Editing an antibody Fv against a DUF721 domain-containing protein

The antibody Fv followed here covers a surface of a DUF721 domain-containing protein that runs from a helical stretch across neighbouring strands and loops, mixing hydrophobic patches with charged side chains. Nothing here is measured at the bench: the structures and all effects on binding are model predictions.

Target sequence: MQNMRDILRGSLGRSLRELPDEDRLAAAWPVACGAALAGHGEVLHLDAERVLHVRVAGSEWMKQFLHMRSALANDLARIAAVRFNGIHFEEREVCGHGLARHPQNPRRSKR

Starting Fv: VH: QVQLQQSGAELMKPGASVKISCKATGYTFANYEMAWVKQRPGHGLEWIGEIEAKYDYTNYNEKFKGKATFTADTSSNTAYMQLSSLTSEDSAVYYCARGSFLPGVLDYWGQGTTLTVSS VL: DIQMTQTTSSLSASLGDRVTISCRASQDISGKVNWYQQKPDGTVKLLIYYASSLYSGVPSRFSGSGSGTDYSLTISNLEQEDIATYFCQQINSDPLTFGGGTKLEIK

Predicted complex (target, then binder):
């Protein structure tokens, strides 16, 4: 059986070699989380400190992701073949436009 | 400027309980995790665990489950750690420290609270 | 649990010296190590995070290096204010763990 999930798992390290680390981690996100949880988080970017920023759909999902943070980080690193320092979860804010604003890179240390 | 002000030194008897406070100023308390760290002479530093009050999230080092209980009051920007069933092994300096947005990084520390448990 | 070992518990050096403090993890921690300074009065400050990143406001005479299981904090041009105990901390997996500390004295 050859489906998209099996192809992504079997070839992520090889097929993602040409992509930026951020894109490799984003591609790995649904594999690491599983289908049920993946839709409640969105990979935003990998910052200069090599911390992955993920927007979470709400407070209930935030607690669940926080409990999984260490395991998710390790699984993402393995699946994407990317070394990074961990995950920062941030909650989506509704600002009256029907879409949440992307937060600025908080705490960027070096400019 | 970020400051963490802890409650004063405590002298306690075995079997009692104590509650150490950590008042935060200079930042949005609810947006950051607070860690607690134990320091005994000759035993270095031990991570007790962490709390994020906004999401009712606590994470304890297994060694301290049943010993330490974290709470927080977002209206007063204060984190608390209660230590129960005190023994001489609980005599130590206890620190609160803020978890930054950088995972695992403790960027500001309280001044420490000395607990002495003596019979 | 990951054990962090600082085999040198006490170190003496002269002003202006270059000092290296070592820390070894019981397993690969992929650079996920921080360094803290504890002054004699008990004040604790973050110096280095993620093995080699200098925290804002920390003097550039502090630097960190290492990989895998072996990590170091280096202090160049040692100053009087550097009298302190230095701790490494791994953040690769829970529970987070600290080294035993290295006390630095100026002779």
């Amino acid at each position: 059986m050859q489906n998209m999930r099996d192809i992504l798992r079997g070839s992520l390290g090889r097929s993602l070699r040409e992509l930026p680390d951020e894109d490799r981690l984003a591609a790995a996100w649904p594999v690491a989380c599983g289908a049920a949880l993946a839709g409640h988080g969105e990979v935003l970017h990998l910052d200069a400190e090599r911390v992955l920023h993920v927007r979470v759909a709400g407070s209930e999902w935030m607690k669940q992701f926080l409990h999984m943070r260490s395991a998710l980080a390790n699984d993402l690193a393995r699946i994407a073949a990317v070394r990074f320092n961990g995950i920062h979860f941030e909650e989506r804010e509704v600002c009256g436009h029907g879409l949440a604003r992307h937060p600025q890179n908080p705490r960027r240390s070096k400019r | 400027q970020v400051q963490l002000q802890q409650s004063g030194a405590e002298l306690m008897k075995p079997g009692a309980s104590v509650k150490i406070s950590c008042k935060a100023t200079g930042y949005t308390f609810a947006n950051y995790e607070m860690a607690w760290v134990k320091q005994r002479p000759g035993h270095g530093l031990e991570w007790i665990g962490e709390i994020e009050a906004k999401y009712d999230y606590t994470n304890y080092n297994e060694k301290f489950k049943g010993k330490a209980t974290f709470t927080a009051d977002t209206s007063s920007n204060t984190a608390y750690m209660q230590l129960s069933s005190l023994t001489s092994e609980d005599s130590a300096v206890y620190y609160c420290a803020r978890g930054s947005f950088l995972p695992g990084v403790l960027d500001y520390w309280g001044q420490g609270t000395t607990l002495t448990v003596s019979s | 649990d990951i054990q962090m070992t600082q085999t040198t518990s006490s170190l003496s050096a002269s002003l202006g010296d270059r000092v290296t403090i070592s820390c070894r993890a019981s397993q690969d921690i992929s650079g996920k190590v921080n360094w803290y300074q504890q002054k004699p009065d008990g004040t604790v400050k973050l110096l280095i995070y993620y093995a080699s990143s200098l925290y804002s406001g920390v003097p550039s005479r502090f630097s960190g290096s290492g990989s895998g299981t072996d990590y170091s904090l280096t202090i160049s041009n040692l100053e009087q204010e550097d009298i302190a105990t230095y701790f490494c901390q791994q953040i690769n997996s829970d529970p987070l763990t600290f080294g035993g500390g290295t006390k630095l004295e100026i002779k």

Residues are numbered sequentially along each chain, not by an antibody scheme. On the target's helical side, heavy-chain Tyr55 and Tyr57 in CDR-H2 both lie against target Leu66. Heavy-chain Glu33 and Glu50 form salt bridges with target Arg69, and heavy-chain Asp56 with target Lys63. CDR-H3 and light-chain Tyr49 and Tyr50 cover the strands and loops around target Glu49, Val51 and His88. Each mutant is made from, and compared with, the best design so far, called the parent sequence.

The first mutant has valine in place of heavy-chain Tyr55 and lysine in place of heavy-chain Tyr57. Predicted affinity is far lower. Tyr55 rests on target Ser59, Met62 and Leu66 and hydrogen-bonds to Glu91, while Tyr57 covers target Leu66 and His67. Neither replacement offers a broad ring, which probably matters on this partly hydrophobic patch, although the mutant has no reliable pose to inspect.

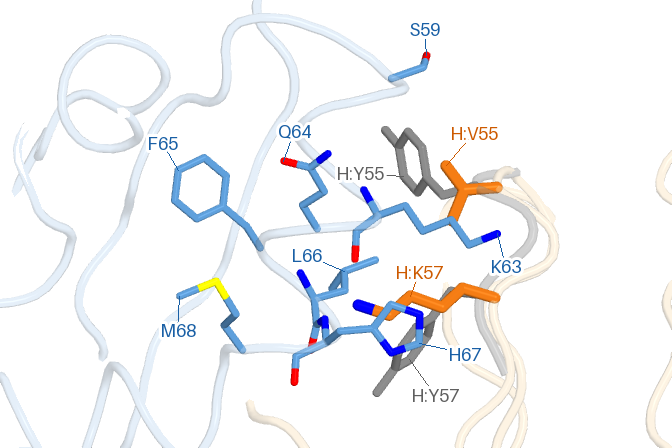
Heavy-chain Val55 and Lys57 (orange) replace tyrosines (gray), overlaid on the parent pose near target Ser59, Leu66 and His67 (blue). The close-ups each come from a single predicted structure, whose polar contacts are dashed; the text goes by what most predictions agree on, which may be fewer bonds.

With methionine in place of heavy-chain Tyr55 and threonine in place of light-chain Tyr50, the modelled interaction gets much weaker. Methionine is hydrophobic but lacks the hydroxyl that bonds to target Glu91. Threonine is much smaller than the CDR-L2 ring lying on target Val51 and Asn85. Either loss could be responsible, and the new contacts are uncertain.

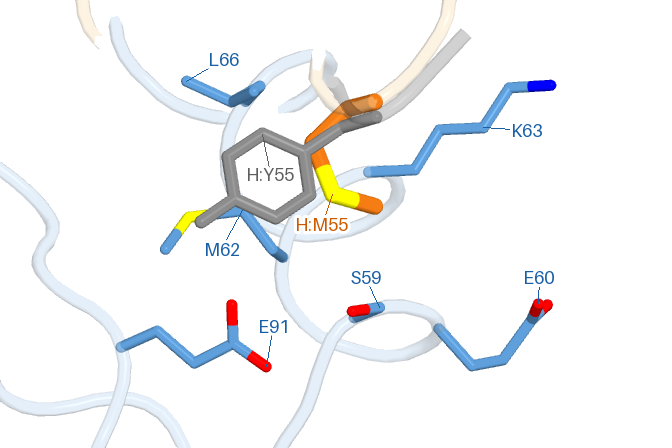
Methionine in place of heavy-chain Tyr55, overlaid on the parent pose near target Met62, Leu66 and Glu91.

Glutamate in place of heavy-chain Tyr57, glutamine in place of heavy-chain Asp107 and histidine in place of light-chain Tyr49 are together expected to hurt badly. No dependable pose emerges. Asp107, in CDR-H3, has no lasting target contact, so likelier causes are a charge beside target Leu66 or disruption of the hydrogen bond from Tyr49, a framework residue, to target Glu49.

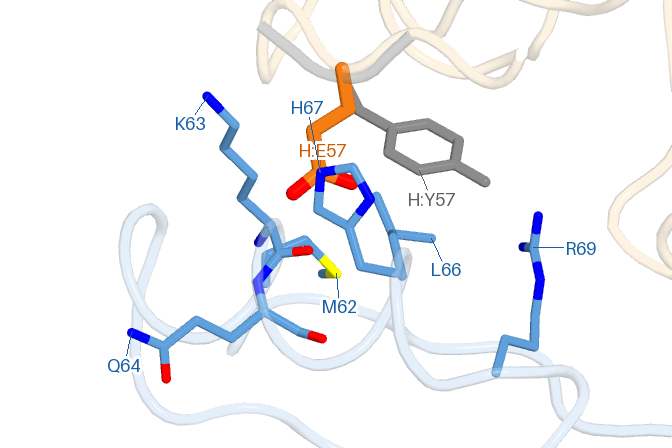
Glutamate in place of heavy-chain Tyr57, overlaid on the parent pose near target Leu66, His67 and Arg69.

The next mutant has arginine in place of heavy-chain Leu102, leucine in place of light-chain Asn92 and asparagine in place of light-chain Ser93. It is predicted to bind more tightly. In CDR-H3, Leu102 merely leans on target Glu49, whereas arginine keeps that packing and adds a salt bridge. In CDR-L3, Asn93 gains a hydrogen bond to target Asn74, while position 92 still only grazes the target. Charge pairing is a plausible explanation, but the pose also shifts and no edit is tested alone. All three enter the parent sequence.

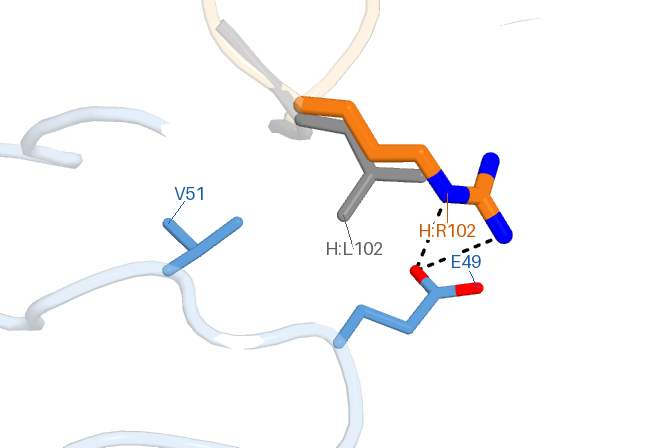
Arginine in place of heavy-chain Leu102, with target Glu49 and Val51.

In the light chain, serine in place of Lys32, threonine in place of Tyr50 and phenylalanine in place of Leu92 are computed to be strongly unfavorable. Lys32, in CDR-L1, and Tyr50 both press against target Asn85. Shortening them plausibly leaves that loop uncovered, though the mutant cannot be placed with confidence.

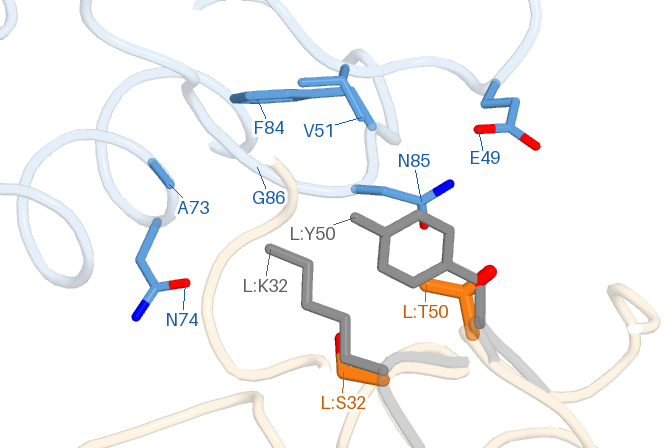
Light-chain Ser32 and Thr50 replace lysine and tyrosine, overlaid on the parent pose near target Val51 and Asn85.

Histidine in place of heavy-chain Tyr55, with glycine in place of light-chain Tyr50, makes predicted affinity much lower. The geometry is unresolved, but histidine's smaller ring may not reach target Glu91, and glycine has no side chain to lay over target Val51 and Asn85.

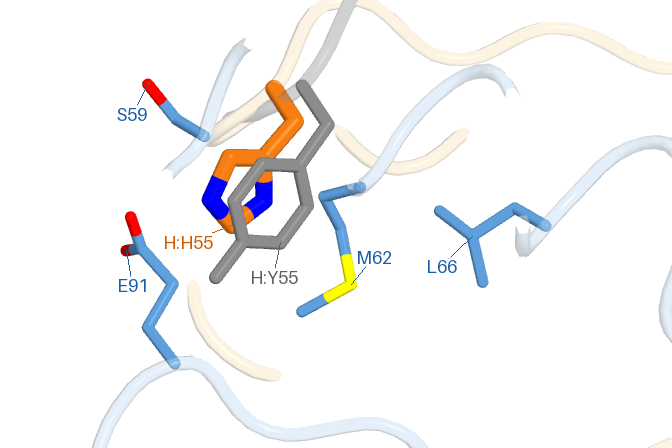
Histidine in place of heavy-chain Tyr55, overlaid on the parent pose near target Met62, Leu66 and Glu91.

A mutant with leucine in place of heavy-chain Lys54, arginine in place of heavy-chain Phe101 and glutamate in place of light-chain Tyr50 is predicted to bind far more weakly. Lys54, in CDR-H2, only brushes target Glu91 in this parent. The other edits swap rings for charges beside target His88 and Val51, which seems more costly, though no trustworthy pose confirms it.

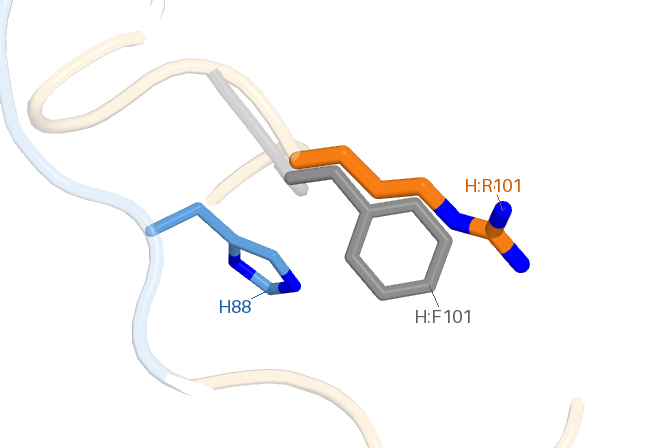
Arginine in place of heavy-chain Phe101, overlaid on the parent pose near target His88.

With arginine in place of heavy-chain Tyr57 and glutamate in place of light-chain Tyr50, the modelled interaction weakens sharply and has no settled pose. The tyrosines cover target Leu66 and Val51, respectively. Burying a charge strips away its water, and these nonpolar residues probably offer little in return.

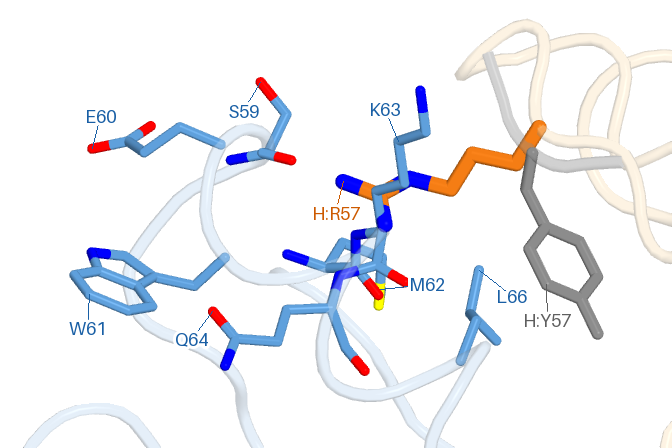
Arginine in place of heavy-chain Tyr57, overlaid on the parent pose near target Met62, Lys63 and Leu66.

Serine in place of light-chain Asn93 and asparagine in place of light-chain Asp94 leave predicted affinity about the same. Position 93 loses its hydrogen bond to target Asn74, and position 94 its faint contact with target Ser70. That bond therefore seems dispensable, unless the edits offset each other. The parent sequence is kept.

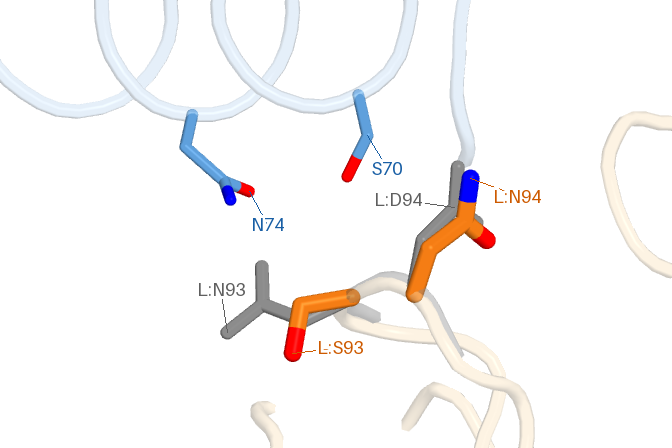
Light-chain Ser93 and Asn94 replace asparagine and aspartate, with target Ser70 and Asn74.

In the heavy chain, isoleucine in place of Glu52, glycine in place of Tyr57 and alanine in place of Arg102 are expected to hurt severely. Glu52, in CDR-H2, hardly reaches target Leu66, but the other edits remove the ring on target Leu66 and His67 and the salt bridge to target Glu49. Those losses probably dominate, although the new arrangement is uncertain.

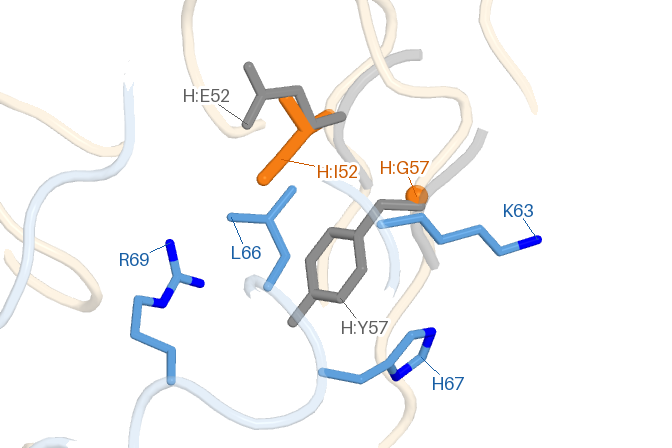
Heavy-chain Gly57 and Ile52 replace tyrosine and glutamate, overlaid on the parent pose near target Leu66 and His67.

Leucine in place of heavy-chain Glu52, isoleucine in place of light-chain Tyr49 and serine in place of light-chain Asp94 are computed to be roughly neutral. Leu52 now settles against target Leu66, while Ile49 gives up the hydrogen bond and most of the packing with target Glu49. Ser94 makes no stable contact. A gain and a loss may cancel, and none of these edits is carried forward.

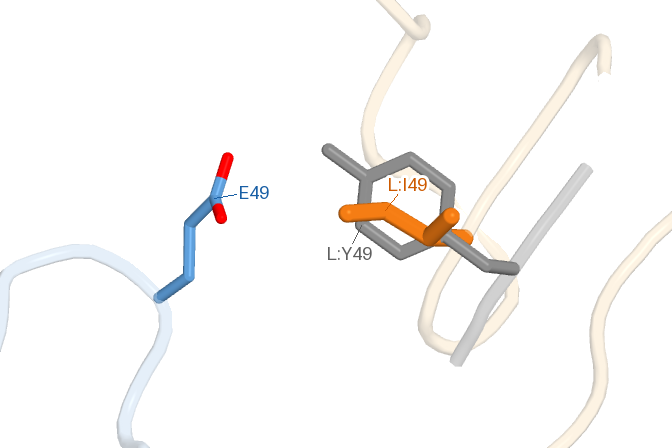
Isoleucine in place of light-chain Tyr49, with target Glu49.

With aspartate in place of heavy-chain Glu33 and methionine in place of heavy-chain Tyr55, predicted affinity falls steeply. Aspartate keeps the CDR-H1 charge but is one carbon shorter, which may strain the salt bridge to target Arg69. Methionine again removes the ring from the helical patch. Without a credible pose or separate edits, the effects cannot be untangled.

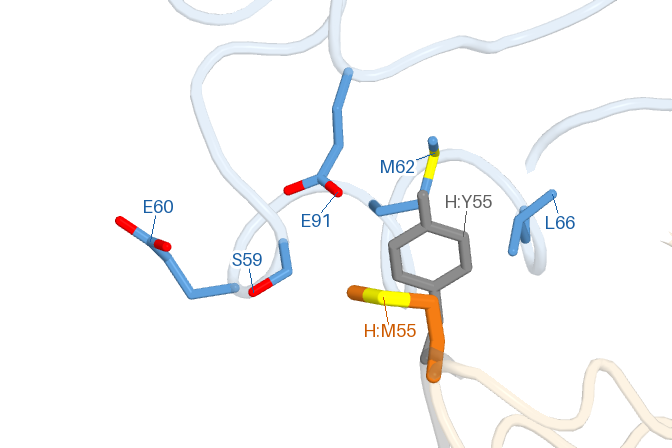
Methionine in place of heavy-chain Tyr55, overlaid on the parent pose near target Ser59, Met62 and Glu91.

Phenylalanine in place of light-chain Tyr49 and tryptophan in place of light-chain Leu92 are computed to be highly unfavorable. Phe49 still lies against target Glu49 but cannot hydrogen-bond to it. Trp92 goes beyond leucine's glancing contact, packing against target Asn74 and making a backbone hydrogen bond with target Ser70, to which light-chain Asn93 now also bonds. These contacts do not explain so large a drop.

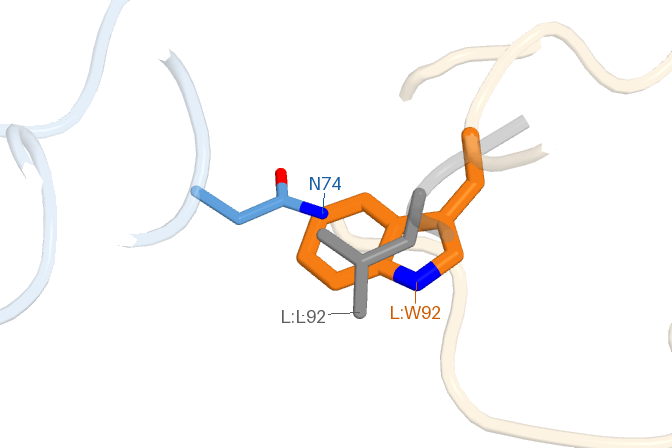
Tryptophan in place of light-chain Leu92, with target Asn74.

A mutant carrying glutamate in place of heavy-chain Pro103 and threonine in place of light-chain Tyr50 is predicted to bind much more weakly. Proline stiffens CDR-H3 and fits against target Val51, Gly86 and Ile87, a largely nonpolar spot that probably suits a flexible acid poorly. The tyrosine on target Val51 goes too, and no convincing pose remains.

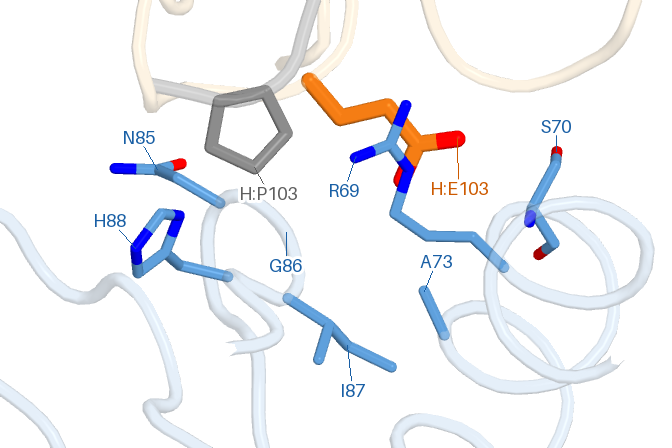
Glutamate in place of heavy-chain Pro103, with target Arg69, Gly86, Ile87 and His88.

With asparagine in place of heavy-chain Lys54 and arginine in place of light-chain Tyr49, the modelled interaction gets weaker. Asn54 loses a marginal contact with target Glu91. Target Glu49 gains a salt bridge from Arg49 and a hydrogen bond from light-chain Ser53, and heavy-chain Arg102 gains a salt bridge to target Asp47. However, heavy-chain Pro103 trades its packing on target Val51 and Gly86 for Arg69, which may cost more than the polar contacts return.

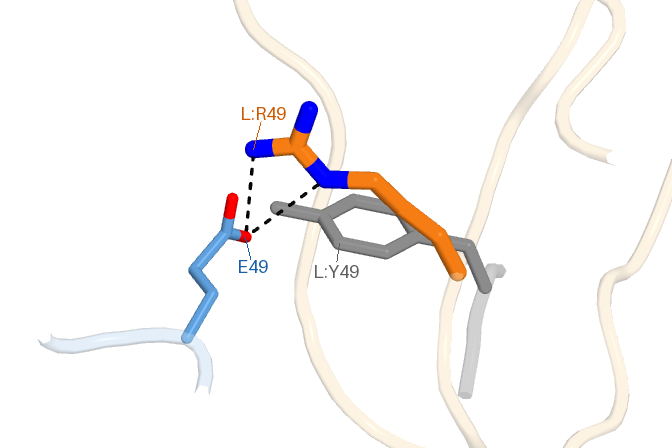
Arginine in place of light-chain Tyr49, with target Glu49.

Asparagine in place of light-chain Asp94 and arginine in place of light-chain Leu96, both in CDR-L3, are expected to help. Asn94 drops a slight contact with target Ser70. Leu96 makes no consistent target contact, and its replacement brings a positive charge near target Arg69, which would ordinarily repel. The contacts leave this gain unexplained. Both edits join the parent sequence.

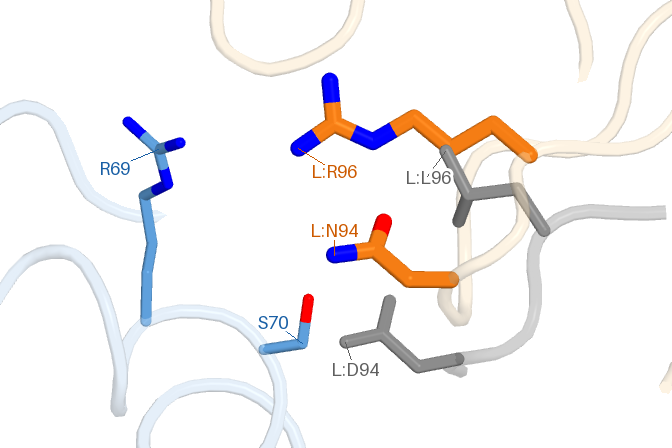
Light-chain Arg96 and Asn94 replace leucine and aspartate, with target Arg69 and Ser70.

With phenylalanine in place of heavy-chain Glu52 and threonine in place of heavy-chain Phe101, predicted affinity is higher. Phe52 packs against target Leu66, which glutamate only skims. Thr101 preserves the parent's packing and backbone hydrogen bond with target His88, and heavy-chain Pro103 now reaches that histidine too. Better hydrophobic cover of Leu66 is a reasonable inference, though either edit could contribute. Both are carried forward.

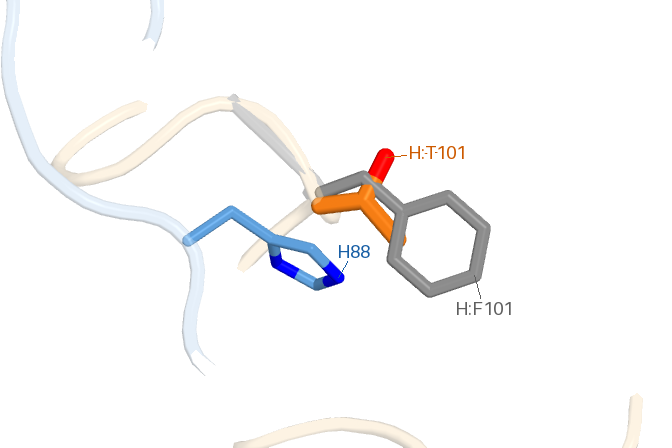
Threonine in place of heavy-chain Phe101, with target His88.

Leucine in place of light-chain Tyr49 and glycine in place of light-chain Tyr50 make the modelled interaction far weaker. Neither replacement holds a target contact, so the tyrosines' grip on target Glu49, Val51 and Asn85 is gone. Heavy-chain Pro103 also leaves target His88. Heavy-chain Arg102 picks up target Val51, apparently too little to compensate, and the parent sequence stands.

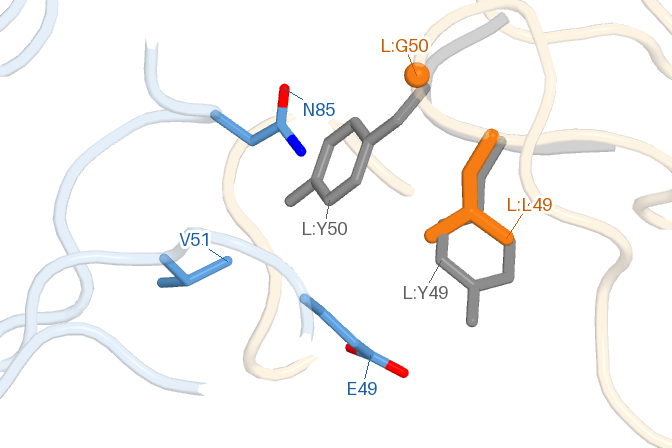
Light-chain Leu49 and Gly50 replace tyrosines, with target Glu49, Val51 and Asn85.

The best design overall carries heavy-chain Phe52, Thr101 and Arg102 with light-chain Leu92, Asn93, Asn94 and Arg96. Its predicted affinity is far higher than the starting Fv's, and its interface is modelled with confidence.

Final Fv: VH: QVQLQQSGAELMKPGASVKISCKATGYTFANYEMAWVKQRPGHGLEWIGEIFAKYDYTNYNEKFKGKATFTADTSSNTAYMQLSSLTSEDSAVYYCARGSTRPGVLDYWGQGTTLTVSS VL: DIQMTQTTSSLSASLGDRVTISCRASQDISGKVNWYQQKPDGTVKLLIYYASSLYSGVPSRFSGSGSGTDYSLTISNLEQEDIATYFCQQILNNPRTFGGGTKLEIK

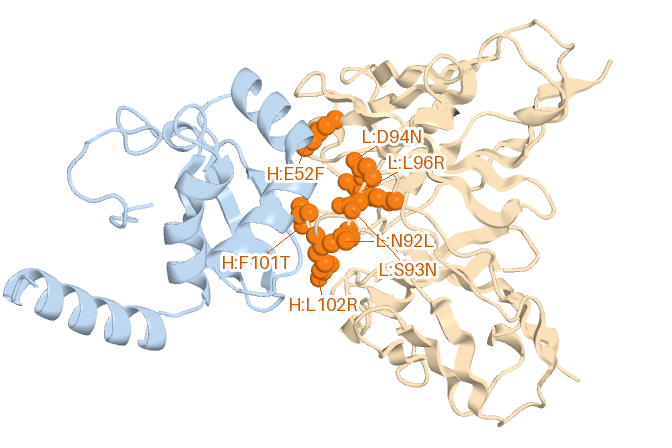
The whole final complex, with the target pale blue, the Fv pale orange and side chains that differ from the start as orange spheres.

On the target's helical side, the predictions favor aromatic cover around Leu66: tyrosines at heavy-chain 55 and 57, joined by phenylalanine at 52. The best design also keeps acids at heavy-chain 33 and 50 facing target Arg69, and at heavy-chain 56 facing target Lys63. Over the strands and loops, the predictions favor heavy-chain Pro103 and light-chain Tyr50 against target Val51, with heavy-chain Arg102 and light-chain Tyr49 engaging target Glu49. Heavy-chain 101 needs no ring to hold target His88, and light-chain Asn94 with Arg96 is favored for unclear reasons.

The predictions disfavor mutants that shrink or charge heavy-chain Tyr55, heavy-chain Tyr57 or light-chain Tyr50, or that displace heavy-chain Pro103. Both mutants with an aromatic residue at light-chain 92 also fare poorly. Because every mutant combines edits, these preferences are inferences, but together they favor preserving close packing on the nonpolar patches and adding charge pairs only where that packing survives.